# An arginine among acids: an antibody on the SseB N-terminal domain

Start with an arginine. It sits on a helix of the target, the SseB protein N-terminal domain-containing protein from *Rhodopirellula*, and most of its charged neighbors on that helix are acids. Any antibody landing here has to satisfy one positive charge and several negative ones at close quarters.

Target sequence: MPADSDLNTNECRTAIQQRDAASLADCLMAHSYVLIHLRDEDDSDELGALTAELDGSPYLVAFTGQSSAAEFVELRADLFGDDEVGGFIVDGETLLDYIAEGYGLLLNADLKSMCRVDSELVSDVLDELNLD

Starting antibody, heavy and light variable domains: VH: DVQLQESGPSLVKPSQTLSLTCSVTGDSVSNFVWSWIRKFPGNRLEYMGYVEYDGSTYYNPSLKSRISITRDTSKNQYYLDLNSVTTEDTATYYCANLGGDYWGQGTLVTVSA VL: DIVLTQSPATLSVTPGNSVSLSCRASQSIKVILHWYQQKSHESPRLLIKFADKLESGIPSRFSGSGSGTDFTLSINSVETEDFGMYFCQQVRKNPRTFGGGTKLEIK

The predicted pose of the binder on its target:
């Protein structure tokens, strides 16, 4: 099982604390991520990734590995119950593309390795990478 | 890295409100789901409740009419208020994150006339 | 509420011997059970998540097993720093609940 240490939260935390968009862009682009969605029943072709609201601001929830995503789902069994929980793997560029306008990024929610990137810093990372 | 410290009174009279503070250092209080847990004499642990990222809460049904958990992101703190205490609320109170990775040292609160 | 019953309540052991601590749930919690150690005058310390996942920094003499309703914490070759209280916790359903604890003491 790949370990979550590949992203090393200390490196990402330093870039976030310093608001260093270039270093954060490098950190995010070097890895793959897991996004979580609940399986839709019959109702639509909408497939949404899990989001959360922190201090009134929305965040895309993503995980730095399949083991981290699984740990979160099991830690938050109160939220998921017995429902089948799906996930999919994206690279860093695709991850950033999944972040809706005005959203931040929350990596490894509820886990010791959690990293939080507010929407302004996400925007700065997108600018650094010339992504819109 | 993350450290938690409980503070508040060590003695509270029956019928009063028990108010405790958990001070968080090493990370933002906004970055975790935070809980209060208490340990009664005789080593029984009770999970009291938690506050979510968005400020919403879960409270143990045994306490729901008496308990309030709040936070102040500007002070990097979260709080426990337990109303209408009795001697049965005498316990050591702990703050902790939801995952159980970080715990405060605990603070003994005695409820006595 | 899901009740966790820990046994025995007290376990006396000579250092160097191995022990097993039991935690039984009143209904299935799958593998969603954690083990904590608490020494005198200290806060709880997370040892094992999800029945058998040893936390970083915890000595390999600790191990966990079980699923459903029956869970075991094993300590191979108990050392003097291992004495104290051990609690299981289920996180499958709210309210999250703890077992009554097992006190591990020197024989």
């Amino acid at each position: 099982m790949p370990a979550d240490s590949d992203l090393n939260t200390n490196e990402c935390r330093t870039a976030i604390q310093q608001r260093d968009a270039a270093s954060l862009a490098d950190c995010l682009m070097a890895h793959s991520y897991v996004l979580i969605h609940l399986r839709d029943e019959d109702d639509s072709d909408e497939l949404g990734a899990l989001t959360a609201e922190l201090d009134g601001s929305p965040y895309l929830v993503a995980f730095t590995g399949q083991s981290s995503a699984a740990e979160f789902v099991e830690l938050r069994a109160d939220l998921f119950g017995d429902d089948e929980v799906g996930g999919f793997i994206v690279d860093g560029e695709t991850l950033l593309d999944y972040i809706a306008e005005g959203y931040g990024l929350l990596l490894n929610a509820d886990l010791k390795s959690m990293c939080r990137v507010d929407s302004e810093l996400v925007s700065d990372v997108l600018d650094e990478l010339n992504l819109d | 890295d993350v450290q938690l410290q409980e503070s508040g009174p060590s003695l509270v009279k029956p019928s009063q409100t028990l108010s405790l503070t958990c001070s968080v250092t090493g990370d933002s209080v906004s970055n975790f789901v935070w809980s209060w847990i208490r340990k009664f004499p005789g080593n029984r642990l009770e999970y009291m409740g938690y506050v979510e990222y968005d400020g919403s809460t879960y409270y143990n049904p045994s306490l729901k009419s008496r308990i309030s958990i709040t936070r102040d992101t500007s002070k990097n703190q979260y709080y426990l208020d337990l109303n209408s205490v009795t001697t049965e609320d005498t316990a050591t109170y702990y703050c902790a994150n939801l995952g159980g990775d970080y715990w405060g040292q605990g603070t003994l609160v005695t409820v006595s006339a | 509420d899901i009740v966790l019953t820990q046994s025995p309540a007290t376990l006396s052991v000579t250092p160097g011997n191995s022990v097993s601590l039991s935690c039984r749930a009143s209904q299935s919690i799958k593998v969603i059970l954690h083990w904590y150690q608490q020494k005198s005058h200290e806060s709880p310390r997370l040892l094992i998540k999800f029945a058998d996942k040893l936390e970083s920094g915890i000595p390999s003499r600790f191990s966990g097993s079980g699923s459903g309703t029956d869970f075991t914490l094993s300590i191979n070759s108990v050392e003097t720093e291992d004495f104290g209280m051990y609690f299981c916790q289920q996180v499958r359903k709210n309210p999250r609940t703890f077992g009554g604890g097992t006190k591990l003491e020197i024989k």

That arginine is R76. Around it lie E71, E74 and D78 on the helix, with D82 just beyond. Across the site, L54, L106 and M114 offer a greasier surface, edged by K112 and R116. Residues marked heavy-chain or light-chain belong to the antibody, numbered straight along each chain; unmarked ones belong to the target.

In the starting design, heavy-chain E52 formed a salt bridge with R76, while light-chain arginines and lysines faced the acids. Every verdict on binding below comes from a computed score of a modelled interface, and the structures are models too; nothing was measured. Each mutant was compared with the parent, the best design up to that point.

## The light-chain edge and heavy-chain F32

The first mutant carried light-chain I32->S, in CDR-L1. It was expected to help, and became the new parent. Isoleucine had made only slight contact with E74 and A77. Serine hydrogen-bonded to E74, and nearby light-chain R92 now packed against A77 and hydrogen-bonded to the backbone of G81. A small polar side chain probably suited the acidic E74 better than a greasy one.

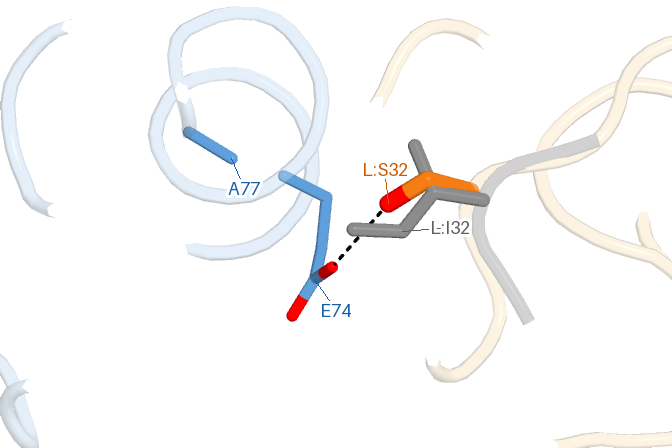
Close-up of light-chain I32->S with target residues E74 and A77; the old side chain is gray, the new one orange and the target blue. The close-ups each come from a single predicted structure, whose polar contacts are dashed; the discussion ignores those that don't recur across predictions.

Next came a double mutant, heavy-chain F32->N in CDR-H1 with D101->T in CDR-H3. Together they were expected to hurt badly, so the parent stayed. F32 had lightly touched L111, K112 and M114, and D101 had packed against K112. With both changed, the model no longer placed the antibody reliably. The pair gave up an aromatic ring and a negative charge near a lysine, but nothing here showed which loss mattered.

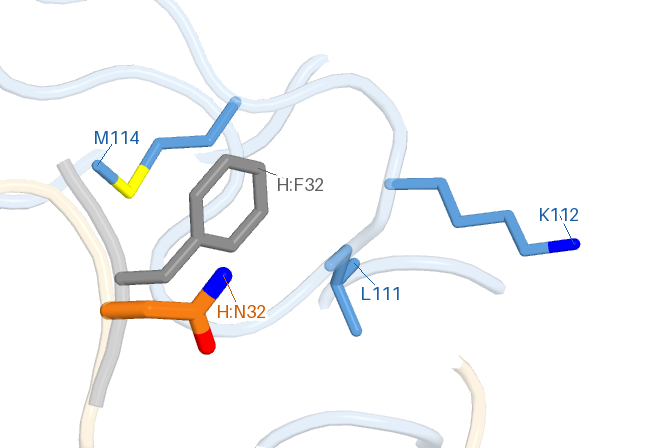
Close-up of heavy-chain F32->N with target residues L111, K112 and M114.

Heavy-chain F32->V then tested that CDR-H1 position alone. The mutation was expected to hurt, and the parent was kept. Valine did pack against M114, heavy-chain N31 reached L54, and heavy-chain Y53 reached A52. In exchange, heavy-chain D54 lost both its packing on E53 and the hydrogen bond between their backbones. Valine is smaller than phenylalanine and has no ring, so it may have supported the loop less well.

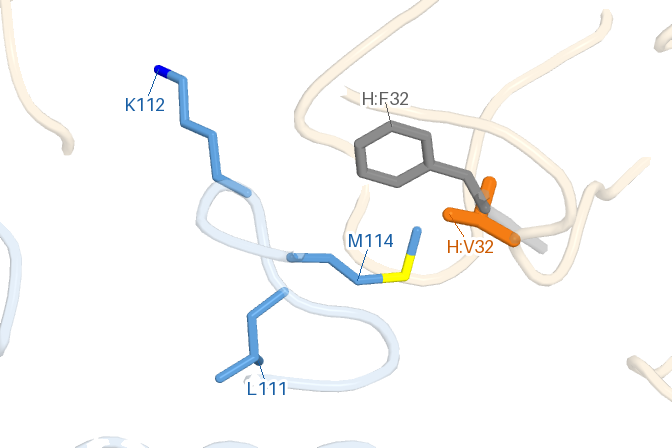
Close-up of heavy-chain F32->V with target residues L111, K112 and M114.

Light-chain V31->Y, next door to the new serine, was expected to make little difference, so the parent did not change. Valine had only grazed E74, and tyrosine found no lasting contact with the target at all. The likely reading is that this side chain sat at the margin, where a larger ring had little to gain or lose.

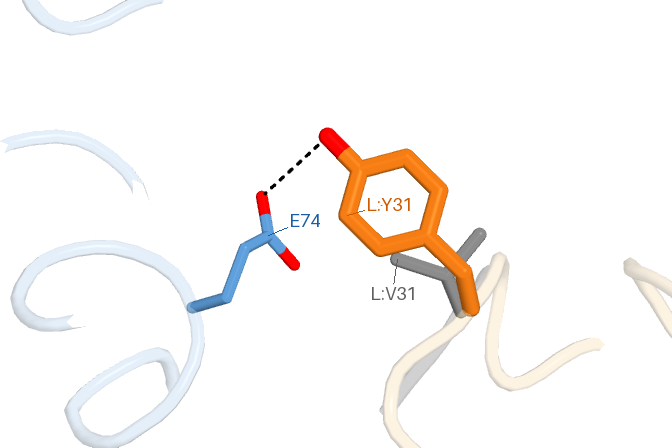
Close-up of light-chain V31->Y with target residue E74.

## CDR-H2, facing R76 and E53

Back to the arginine. Heavy-chain E52->L was expected to hurt severely, and the parent held. Glutamate had formed a salt bridge with R76; leucine, with no charge, could not, and the modelled complex lost any dependable arrangement. The simplest inference is that R76 needed an acidic partner.

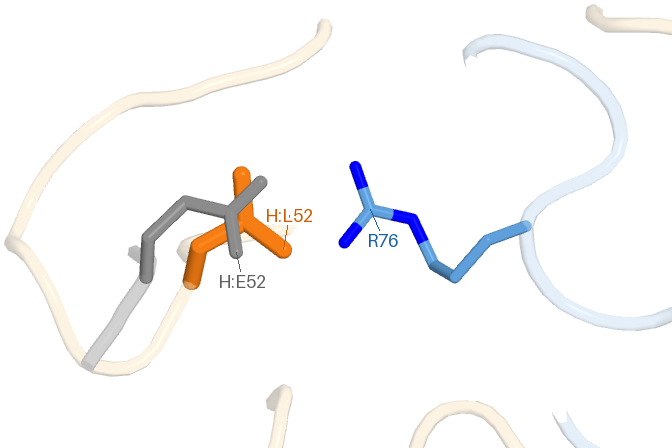
Close-up of heavy-chain E52->L with target residue R76.

Two residues along, heavy-chain D54->L was also expected to do great harm, and it was not carried forward. This one is a puzzle. D54 sat close to E53, acid beside acid, so removing its charge might have looked like a relief. Yet D54 also packed on E53 and shared a backbone-to-backbone hydrogen bond with it, and the leucine mutant gave no trustworthy placement. Leucine has a backbone too, so the old contacts do not fully explain the collapse.

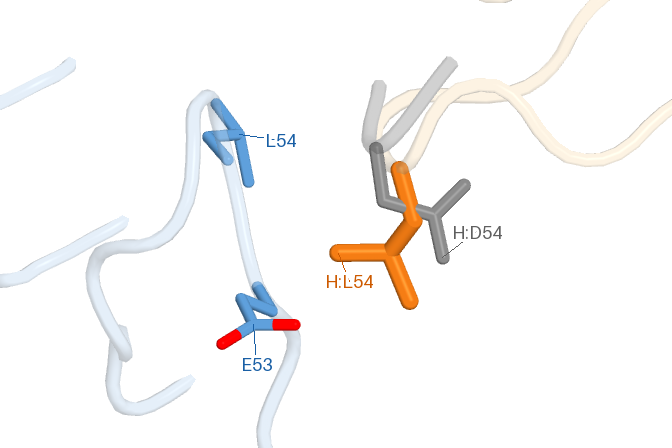
Close-up of heavy-chain D54->L with target residues E53 and L54.

## CDR-H1 and the light-chain arginines

Another double mutant combined heavy-chain F32->Y with light-chain R96->A in CDR-L3. The pair was expected to hurt a great deal, leaving the parent in place. R96 had formed a salt bridge with D78 and hydrogen-bonded to the backbone of L75, despite lying near the like-charged R76. Alanine can do neither job with its side chain, which may account for much of the damage. Still, the tyrosine changed at the same time, and the model offered no reliable pose from which to separate them.

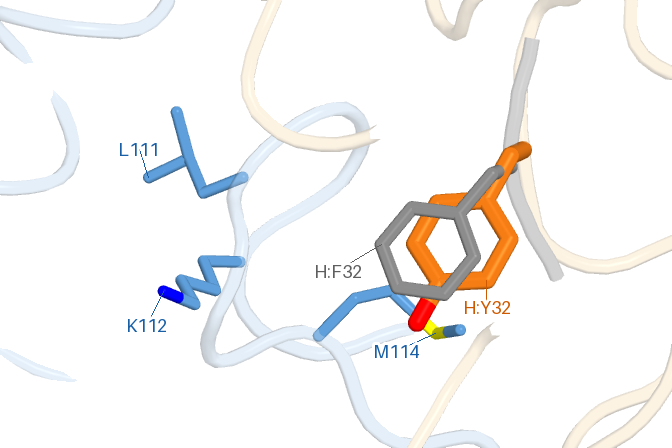
Close-up of heavy-chain F32->Y with target residues L111, K112 and M114.

Then heavy-chain N31->P, in CDR-H1. It was expected to help, and the proline mutant became the parent. Asparagine had packed on M114 and hydrogen-bonded to R116. Proline gave up that hydrogen bond but packed across L54, L106, M114 and R116. Heavy-chain V29 also gained packing on I16 and Q17 and a backbone-to-backbone hydrogen bond with R116. There were costs: heavy-chain S30 lost its hydrogen bond to D55, and D54 its packing on E53. On balance, a nonpolar side chain seemed to suit this greasy patch.

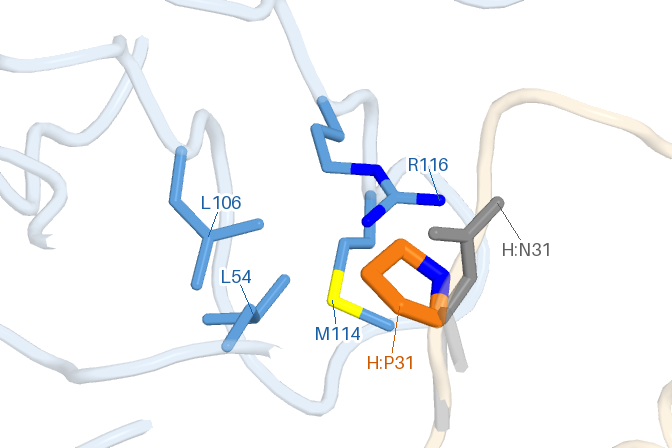
Close-up of heavy-chain N31->P with target residues L54, L106, M114 and R116.

Light-chain R92->L, in CDR-L3, was expected to leave binding about where it was, so the parent stayed. That is surprising on paper. Arginine had formed salt bridges with E74 and D82, packed on A77 and hydrogen-bonded to the backbone of G81. Leucine kept only faint contact with A77 and D78, and light-chain K30 lost its own salt bridge with D82. The contacts do not explain why so much could go at so little predicted cost.

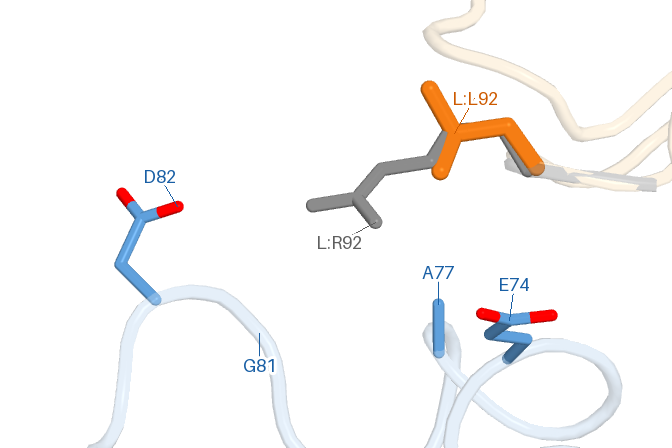
Close-up of light-chain R92->L with target residues E74, A77, G81 and D82.

## CDR-H3, and CDR-H1 once more

The next mutant changed two CDR-H3 residues, heavy-chain G99->L and Y102->F. Together they were expected to help, and both passed into the new parent. Glycine had barely met L75 and D110, whereas leucine packed on L75, greasy against greasy. Residue 102 packed on K112 both before and after, and heavy-chain Y53 lost its packing on L106. The new contact makes leucine the tempting explanation, but the two mutations were never separated.

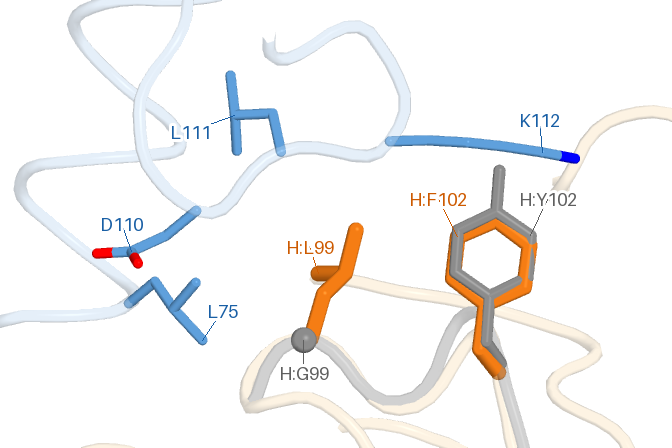
Close-up of heavy-chain G99->L and Y102->F with target residues L75, D110, L111 and K112.

Heavy-chain P31->S revisited the proline. It was expected to hurt, and proline remained in the parent. Serine packed on M114 and hydrogen-bonded to R116, much as asparagine once had, but contact with L54 and L106 was gone. Heavy-chain D27 lost a salt bridge with R13, and V29 its packing on I16 and Q17. New contacts from heavy-chain L98 to L75 and light-chain R92 to E74 did not make up the difference. Again, the polar side chain appeared to cover this patch less well.

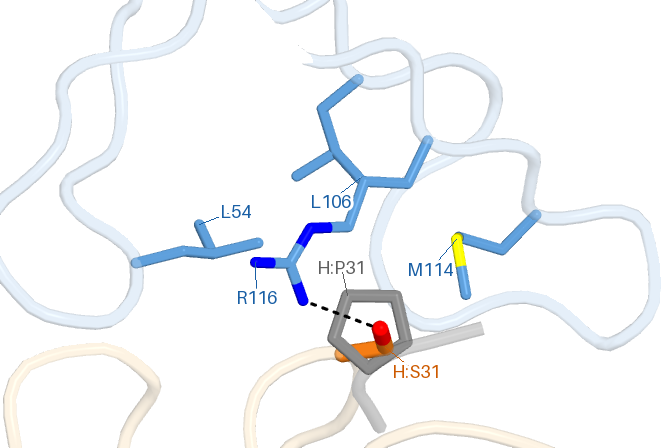
Close-up of heavy-chain P31->S with target residues L54, L106, M114 and R116.

The same heavy-chain P31->S then appeared with light-chain N94->K, in CDR-L3. This pair was expected to hurt severely, more than serine alone, and the parent survived. Lysine gained packing and a salt bridge with D78, where asparagine had made only glancing contact. At position 31, the losses repeated those just described. So lysine seemed to add harm on the serine background, even with its salt bridge. Perhaps D78, already paired with light-chain R96, had little use for a second positive charge.

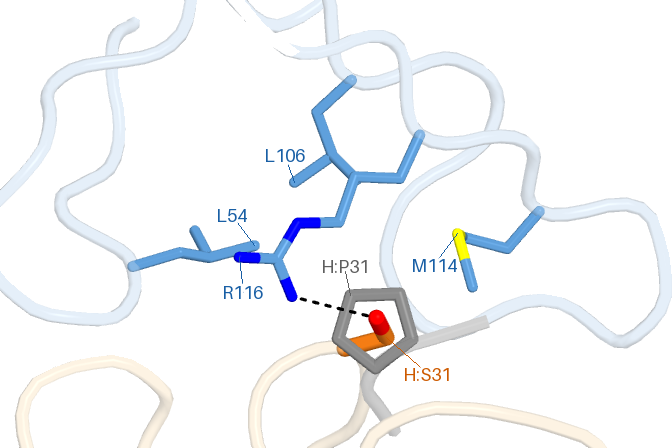
Close-up of heavy-chain P31->S, from the mutant that also carried light-chain N94->K, with target residues L54, L106, M114 and R116.

Two glycines came next: heavy-chain V33->G in CDR-H1 and D54->G in CDR-H2. The combination was expected to be very damaging, and neither was kept. V33 had touched D110 lightly, while D54 packed on E53 and held its backbone hydrogen bond there. The model could not settle on a dependable pose. Glycine removes the side chain and loosens the backbone, a plausible problem at either site, though the pair left the blame undivided.

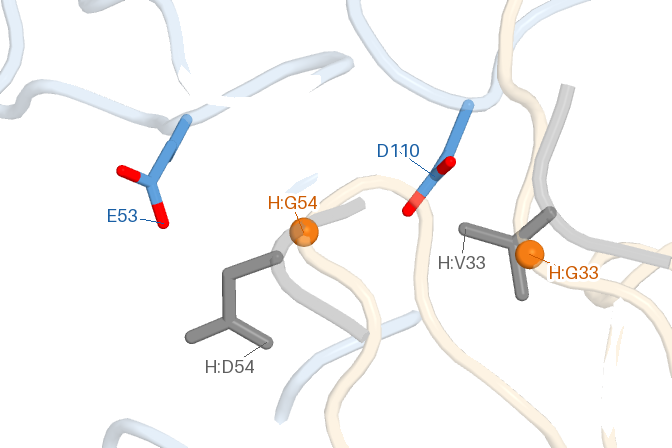
Close-up of heavy-chain V33->G and D54->G with target residues E53 and D110.

## CDR-L2 and the K112 contact

Light-chain F50->Y was expected to hurt, and the parent kept its phenylalanine. Tyrosine still packed on E71, E74 and L75, and even gained a hydrogen bond to the backbone of E71. Elsewhere, heavy-chain F32 lost its packing on K112 and light-chain V91 its packing on L75, while heavy-chain Y53 regained L106. One possibility is that the added polar group fitted poorly in this mostly nonpolar contact.

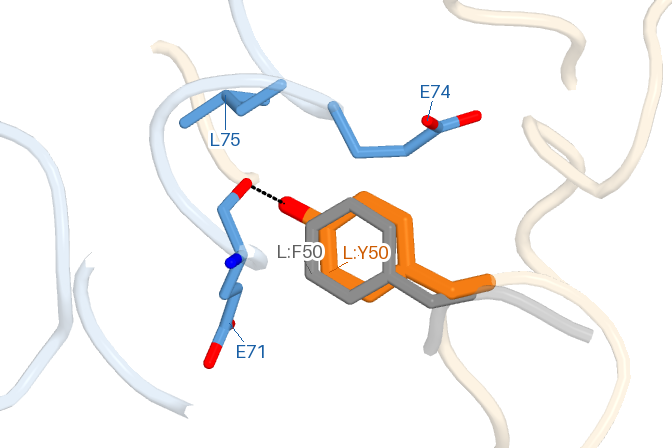
Close-up of light-chain F50->Y with target residues E71, E74 and L75.

Finally, heavy-chain D101->E, in CDR-H3, kept the charge and lengthened the side chain. It was expected to hurt badly, and aspartate stayed. Glutamate still packed on K112 and added a hydrogen bond to its backbone. Heavy-chain F32 and V33 packed on D110, and Y53 on L106; only light-chain V91's packing on L75 disappeared. The contacts alone would not have foretold so large a drop. The extra length may simply have fitted badly.

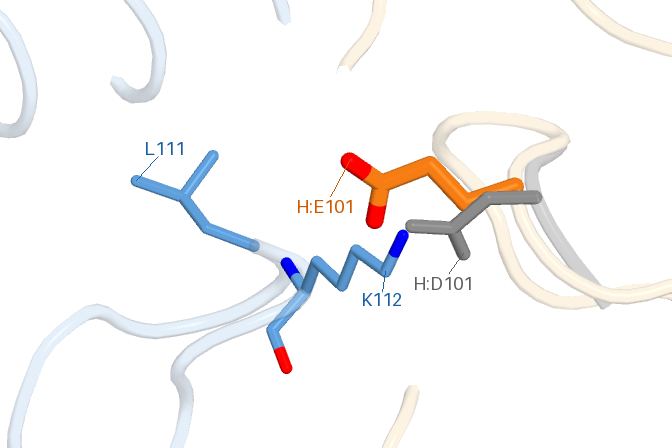
Close-up of heavy-chain D101->E with target residues L111 and K112.

The best design overall was therefore the parent carrying light-chain I32->S with heavy-chain N31->P, G99->L and Y102->F. It was predicted to bind far better than the starting antibody.

Final antibody, heavy and light variable domains: VH: DVQLQESGPSLVKPSQTLSLTCSVTGDSVSPFVWSWIRKFPGNRLEYMGYVEYDGSTYYNPSLKSRISITRDTSKNQYYLDLNSVTTEDTATYYCANLLGDFWGQGTLVTVSA VL: DIVLTQSPATLSVTPGNSVSLSCRASQSIKVSLHWYQQKSHESPRLLIKFADKLESGIPSRFSGSGSGTDFTLSINSVETEDFGMYFCQQVRKNPRTFGGGTKLEIK

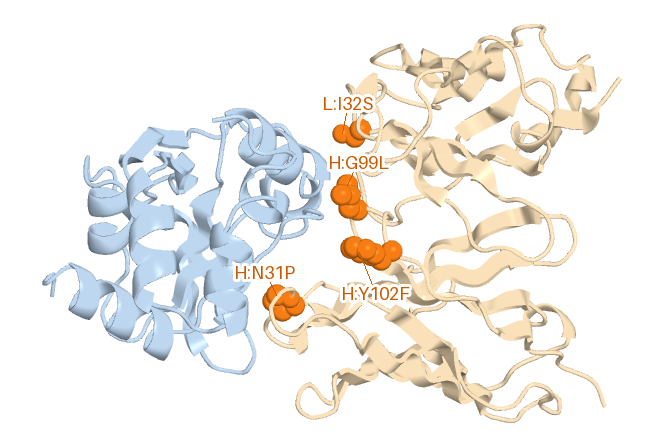
The whole final complex, with the target pale blue, the binder pale orange and the side chains that differ from the start shown as orange spheres.

## What this target wants from a binder

The predictions favored an acid facing R76: heavy-chain E52 formed that salt bridge, and leucine there was expected to be very costly. Heavy-chain D54, beside E53, was also best left alone. Leucine failed there by itself, and glycine failed in company with another mutation.

Around L54, L106 and M114, they favored nonpolar surface. Proline at heavy-chain 31 outdid both asparagine and serine. Phenylalanine at heavy-chain 32 was preferred to valine; asparagine and tyrosine were tried only in failing pairs, so their own effects remain open. Near K112, aspartate at heavy-chain 101 was favored over the longer glutamate, while threonine was never judged alone. Leucine at 99 and phenylalanine at 102 looked good together, with the credit unshared.

On the acidic side, a small polar serine at light-chain 32 suited E74, and phenylalanine at light-chain 50 was preferred to tyrosine over E71, E74 and L75. Light-chain R96, paired with D78, looked worth keeping, though its loss was tested only alongside another change. More positive charge was not automatically better: lysine at light-chain 94 appeared to hurt on the serine-31 background, and light-chain R92 could become leucine with little expected change. Light-chain 31 also tolerated substitution.

The broad lesson is to match charge where a clear partner exists, keep the greasy patch covered with nonpolar side chains, and be wary of counting contacts. Several mutants gained some and were still expected to bind less well.